Biochemist: The target is an NYN domain-containing protein from Burkholderiales, possibly just one domain of it: MNPSSPRVMLLIDADNVSSDVIEQAVQRTMAEHGAIHVRRAYCNAETALKQQAMFKRLSVRPMVNLSAGKNSTDIALAVDAMDLAVAERPDIVVLVSSDSDFAPLVIRLREKGCRVCGIGQQGKTGDETVAVYDSFIDLQHHQSDRAAAAKPAAKRAPRAPRRAKATPAPAVARVPVLPEDVLRILDAVPELGAGGKIELNHAAERLRGAKLLGKSASSPKLFKKYPELFALTPEKTPNKVQYVGPLAS

The starting nanobody, numbered sequentially along the chain, is: QVQLQESGGGLVQAGGSLRLSCAASGSISRIFVVGWYRQAPGKQRELVAAIDGGGYTHYANSVKGRFTISRDNAANTVYLQMNSLKPEDTAVYYCNVLDQSPDDDDAWYWGQGTQVTVSS

Predicted structure:
């Protein structure tokens, strides 16, 4: 196998974070860690409906829990995270949560060899819980698409108590060197650059219109030229494509 | 792939009952959350009821006590029993299946809808 890029899982406690934070989390995770191989949101049915368009656009799979028990969504996230950690063997797990105490989960994932990065909202995660993560970032809710119903974070300065000291790579602030073909593909099909999973036939039509794909040429072959940048699903008979590479700066 | 077909809609007088059915082309027995949603003219689509693979249910406050969601895994079908219908229940009712399996395919499957009209 070719282990040149890290396997990244992004797991979102979506009942407690805003759509703005979720979108920022996806964008930052792609920018900081590259491809995101698993994208899951854990939520109740009403949240899944309200966020459906965003989840579909960002290729985030909603994992809906109908159980009435207290913390049942947190338990569902933790069980799924450990199951995925064993099955998928990720290098990096990014947990997005507002005020849930996932310290036992983080410790166990780290024991399994995962690097665990946290993303919180408005400083609601307690300092002792933050301390168990390999890195932790608090995000502010600045989105204008949500009515300013309350100012709950007016008194919360975002303190990243644990700065991600990237051992050598200052984030994607540096210009990643993408092949010129890939840049042209992303220009022709902007939906791919946002990290969305789109119909392969739609991408192929756009590429033919931009003269990047011959009239009779196979679009799966084009994307398979860059297997670390494009994911084709299902693997046996692909009908969807997703860009999983670093963000272009 | 899951394809959904709703049936059982129609015209009914206030106080009456209807039973909606949602037949699925693939198995819905394990990791699926099945929901009934409705959309009245000029309004946003709203959740009516949902049931998961473990049998847990959720109901919108406006239908609690009047509507019952159930599933028959052998028949690959989900039902919405609607009793004590009111004119404000008039809407197109949609079945939705949310596939939570570890498949990379699209998670969301919607039916085409069935009209329910409750006359006063």

Structural biologist: Every structure and effect on binding here comes from computation, not from measurement.

Biochemist: What happens when the nanobody takes Y to H at position 56, L to M at 98, D to G at 106 and W to Q at 108?

Structural biologist: Predicted affinity falls. Originally, Y56 in CDR2 rests against target L66 and S67, while in CDR3 L98 meets target P62 and W108 covers A48, Q52 and P62. D106 has no consistent partner. The mutant cannot be placed reliably; losing aromatic surface may hurt, but no single mutation can be blamed.

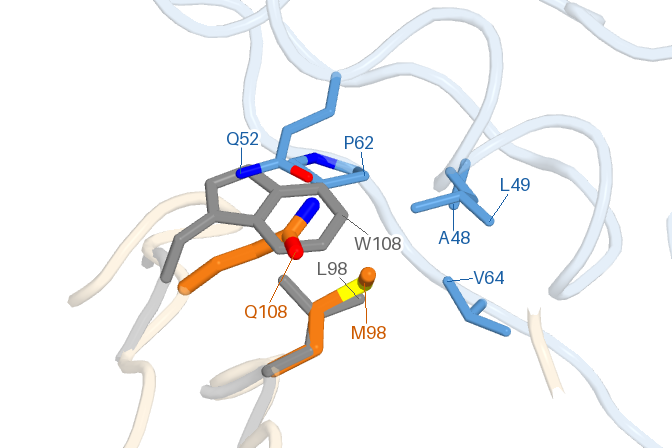
W to Q at 108 and L to M at 98 are overlaid near target A48, Q52 and P62, with old side chains gray, new ones orange and target residues blue. Dashes in these pictures mark polar contacts in a single prediction; the discussion ignores those that don't recur across predictions.

Biochemist: What about A to V at position 50, D to N at 52, L to F at 98 and D to L at 106?

Structural biologist: Computed binding goes down sharply. In the starting CDR2, A50 grazes target A45 and L66, and D52 lies against L66. Larger side chains at 50 and 98 might crowd the interface, though no dependable pose emerges to confirm it.

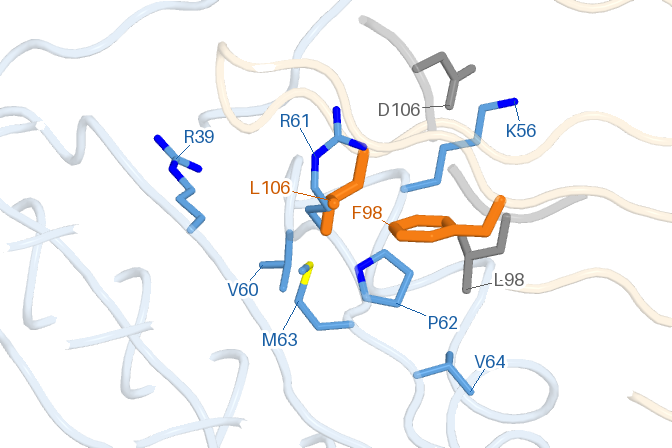
D to L at 106 and L to F at 98 are overlaid near target R61, P62 and V64.

Biochemist: And V to Y at position 33, H to R at 58, D to Y at 99 and W to I at 108?

Structural biologist: This is a much poorer predicted binder, with an uncertain placement. It alters V33 in CDR1, which touches target V64, and H58 in CDR2, which hydrogen-bonds to target E46, as well as the broad W108 contact. D99 has no stable contact to lose.

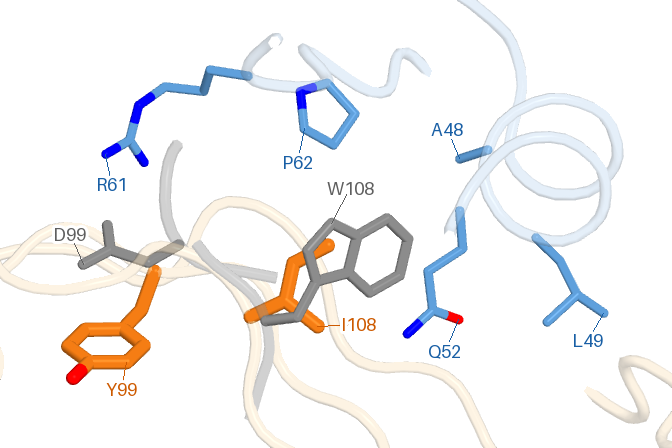
W to I at 108 and D to Y at 99 are overlaid near target A48, Q52 and R61.

Biochemist: What does W to Y at position 108 do alone?

Structural biologist: It is predicted to be beneficial and is carried forward. Tyrosine gives up tryptophan's contact with target P62, keeps Q52 and hydrogen-bonds to the backbone of A48. A smaller ring with a hydroxyl seems to suit this helical surface. Nanobody V33 also gains contact with target A45 and L49, and framework L47 with target K50.

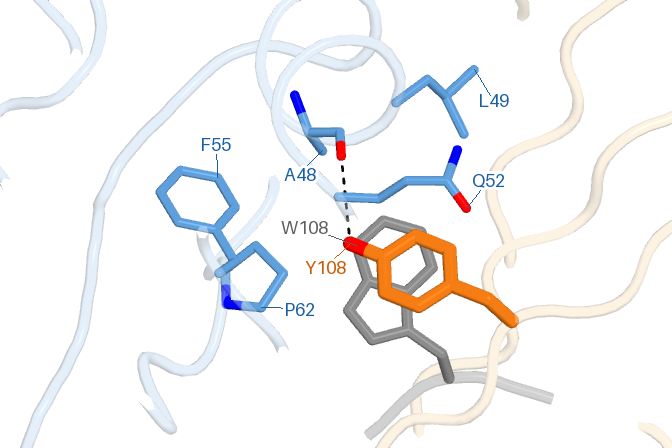
W to Y at 108 is shown with target A48, Q52 and P62.

Biochemist: On that background, how do G to D at position 35 and D to H at 106 fare?

Structural biologist: Predicted affinity falls steeply, and the pose becomes unreliable. In the best design so far, nanobody G35 skims target L49, and D106 forms a salt bridge with target R61. Placing a charge beside a leucine could be costly, as could removing that ion pair.

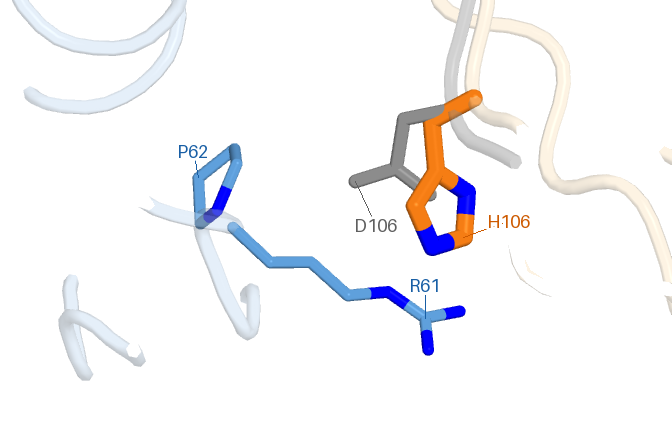
D to H at 106 is overlaid near target R61 and P62.

Biochemist: What about H to K at position 58 with L to V at 98?

Structural biologist: The pair is predicted to be very damaging, leaving no trustworthy pose. H58 lies against target E46, and L98 lightly touches target A48, L49, P62 and V64. A positive charge near E46 sounds attractive, yet both the lysine and the earlier arginine mutant lose ground, although neither mutation is isolated.

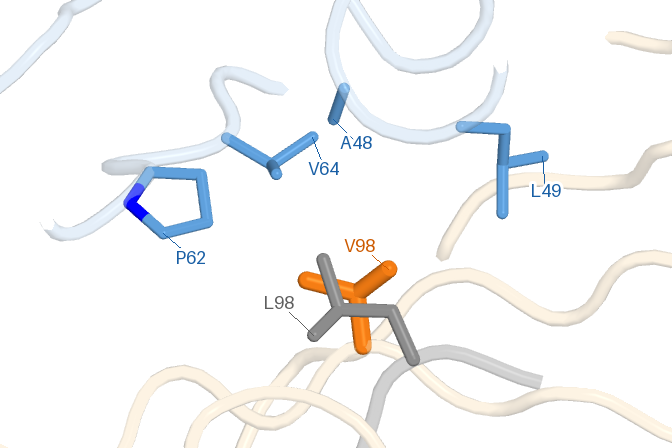
L to V at 98 is shown with target A48, L49, P62 and V64.

Biochemist: And G to A at position 53 with Y to R at 56?

Structural biologist: Together they are predicted to be neutral and are not kept. A53 firms up glycine's faint contact with target L66, whereas R56 only brushes S67 and A68, where tyrosine rests against A68. A small gain may offset a small loss, or neither may matter much.

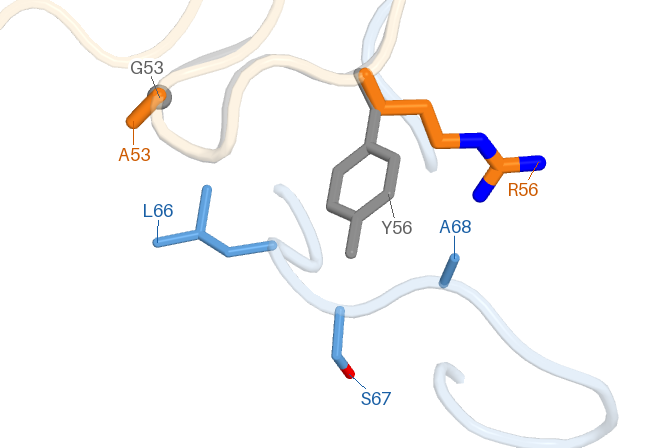
Y to R at 56 and G to A at 53 are overlaid near target L66, S67 and A68.

Biochemist: How about Y to M at position 56 with Y to L at 108?

Structural biologist: Computed binding drops a long way, with no convincing pose. Leucine cannot make the hydrogen bond from Y108 to the target A48 backbone. Since the previous mutant tolerates replacing Y56, position 108 is the likelier cause.

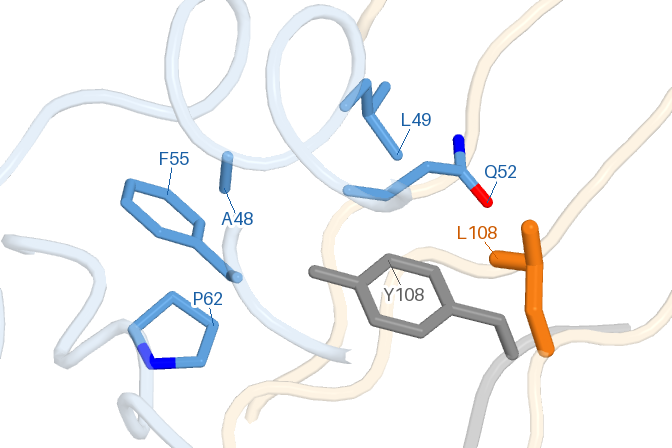
Y to L at 108 is overlaid near target A48, L49 and Q52.

Biochemist: What comes of G to D at position 54 and N to K at 96?

Structural biologist: They are predicted to be strongly deleterious. G54 in CDR2 sits just within reach of target L66, and N96 in CDR3 hydrogen-bonds to target Q52. The mutant's placement is unclear, but a long lysine may not reproduce that bond, and aspartate is an awkward neighbour for leucine.

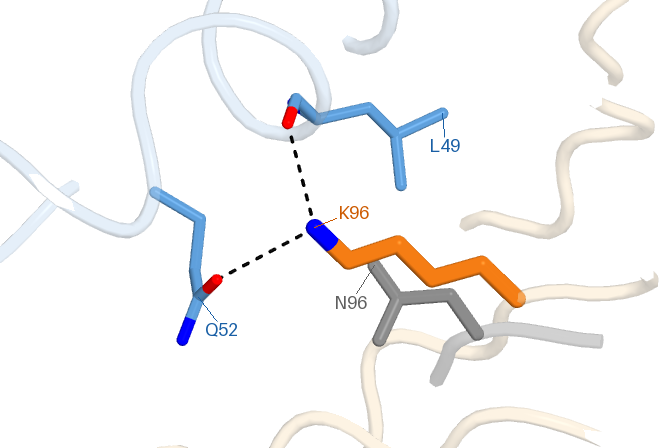
N to K at 96 is shown with target L49 and Q52.

Biochemist: And A to M at position 50, N to W at 96, L to M at 98 and P to W at 102?

Structural biologist: Predicted affinity falls greatly here too, without a credible pose. Nanobody A50 has slight contact with target A45 and L49, and P102 with target R61. The added bulk may not fit, and the N96 bond to target Q52 is again at stake.

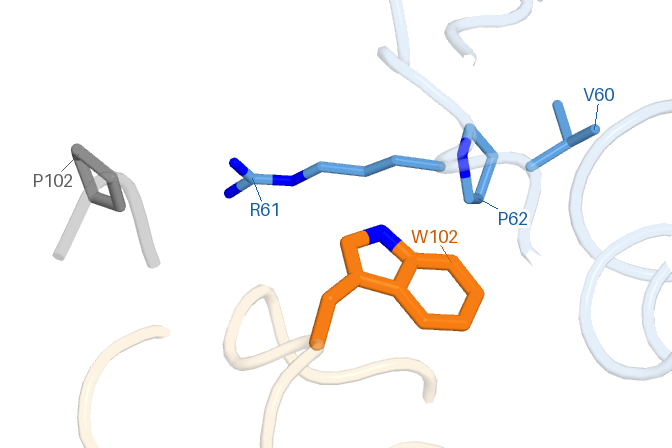
P to W at 102 is overlaid near target V60, R61 and P62.

Biochemist: What about Y to G at position 56 with D to Q at 106?

Structural biologist: Computed binding goes up, making this the best design so far. G56 merely grazes target S67, and Q106 trades the R61 salt bridge for a faint touch on target K56. The gains lie elsewhere: nanobody D52 hydrogen-bonds to target S67, including its backbone, and Y108 settles against A48. Removing the ring may let CDR2 approach the target loop, though the mutations are not separated.

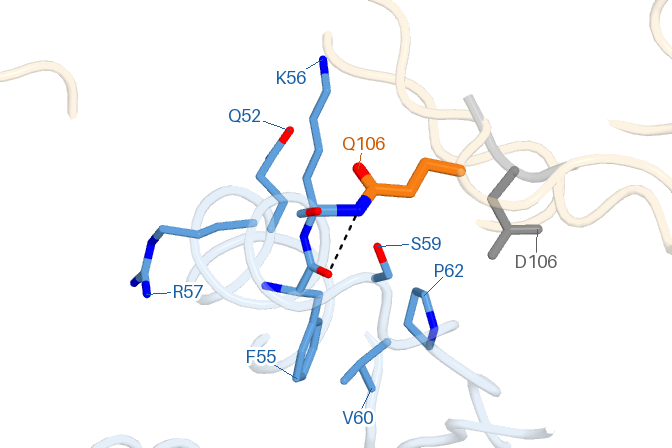
D to Q at 106 is shown with target Q52, K56 and P62.

Biochemist: From there, what do S to D at position 101 and Q to D at 106 do?

Structural biologist: They give a far poorer predicted binder. D101 only skims target R61, as serine does, and D106 finds no lasting partner. Neither acid gains a salt bridge, and extra charge in an already acidic CDR3 may be unfavourable, but the contacts explain little.

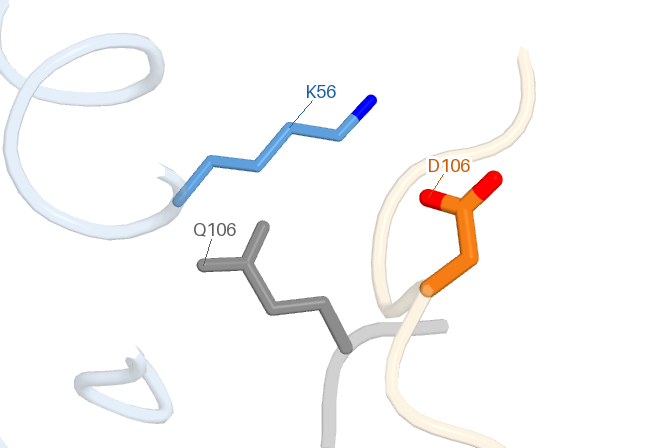
Q to D at 106 is overlaid near target K56.

Biochemist: And F to L at position 32 with V to M at 34?

Structural biologist: This CDR1 pair is predicted to be advantageous and is retained. L32 just reaches target V64, where phenylalanine has no steady contact, and M34 grazes L49 as valine does. The pose shifts, bringing nanobody Y37 against target L49, A50 against A45, and D104 into a salt bridge with R61. The benefit probably comes from that reseating.

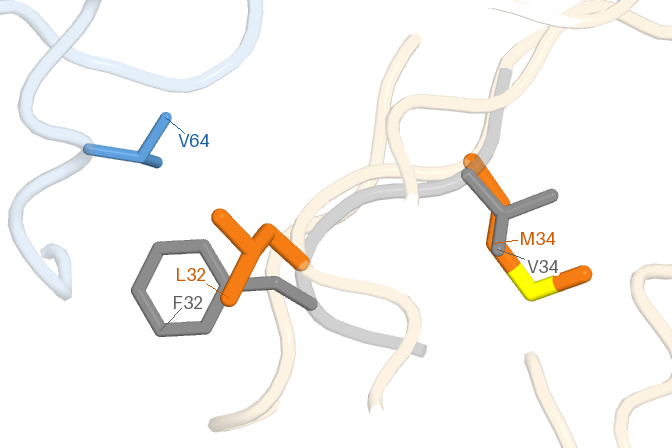
V to M at 34 and F to L at 32 are shown with target V64.

Biochemist: What about V to A at position 33, M to A at 34, T to A at 57 and H to S at 58?

Structural biologist: Predicted affinity rises, and all four are carried forward. A33 keeps target A45 and L49 but releases V64, which nanobody L32 now meets firmly. S58 hydrogen-bonds to target E46, where histidine only leans on N44 and E46. Position 34 still grazes L49, and 57 has no steady contact. Nanobody A50 gains target E46 and L98 gains P62, while Y37 loses its packing against L49. Smaller side chains plausibly allow a closer fit.

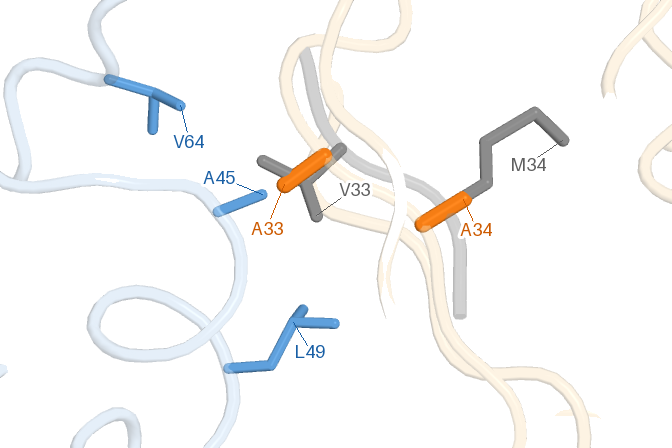
V to A at 33 and M to A at 34 are overlaid near target A45, L49 and V64.

Biochemist: And A to V at both positions 33 and 34, Q to D at 106 and Y to F at 108?

Structural biologist: Computed binding goes down substantially. F108 keeps tyrosine's neighbours and adds target P62, but loses the bond to the A48 backbone. D106 forms a salt bridge with target R61, replacing the hydrogen bond that Q106 now makes to the P62 backbone. V33 regains target V64, and V34 changes little. Nanobody Q100 and S101 gain bonds around R61 and P62, but A50 leaves A45 and E46, and S58 loses its bond to E46. Those losses appear to outweigh the gains.

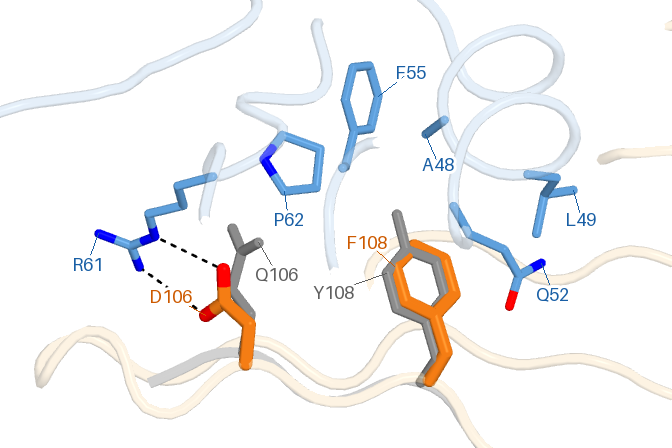
Y to F at 108 and Q to D at 106 are shown with target A48, Q52, R61 and P62.

Biochemist: Which design comes out best overall?

Structural biologist: The one preceding that mutant, a far better predicted binder than the start, with a confidently modelled interface: QVQLQESGGGLVQAGGSLRLSCAASGSISRILAAGWYRQAPGKQRELVAAIDGGGGASYANSVKGRFTISRDNAANTVYLQMNSLKPEDTAVYYCNVLDQSPDDDQAYYWGQGTQVTVSS

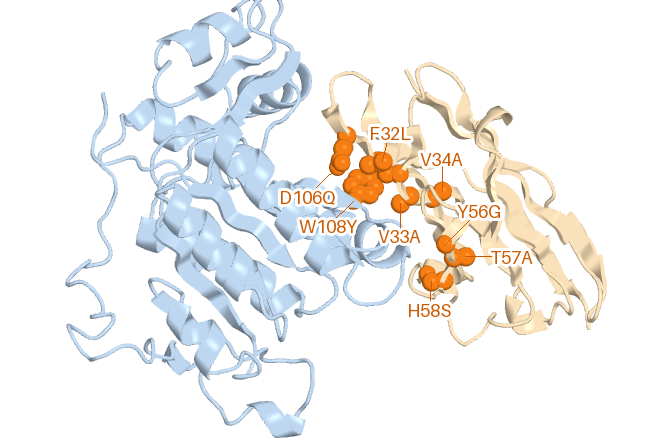
The final complex shows the target in pale blue, the nanobody in pale orange and side chains that differ from the start as orange spheres.

Biochemist: So what does this target want from a binder?

Structural biologist: Against the target's helical surface from A45 to Q52, the predictions favor small side chains at nanobody 33 and 50, leucine at 47, and hydrogen bonds from S58 to E46, Y37 to the L49 backbone and N96 to Q52. Tyrosine at 108, bonding to the A48 backbone, is the only improvement isolated by a single mutation.

Along the target's strand, they favor leucines at nanobody 32 and 98 against V64 and P62, polar Q100 and acidic D104 at R61, and neutral Q106 at the P62 backbone. At the target's loop, nanobody D52 bonds to S67, with glycine at 56.

On the evidence of combined mutations, they disfavor bulk at 33, 50 and 96, long positive side chains at 58, added acids at 35, 54 and 101, returning to aspartate at 106, and losing the hydroxyl at 108.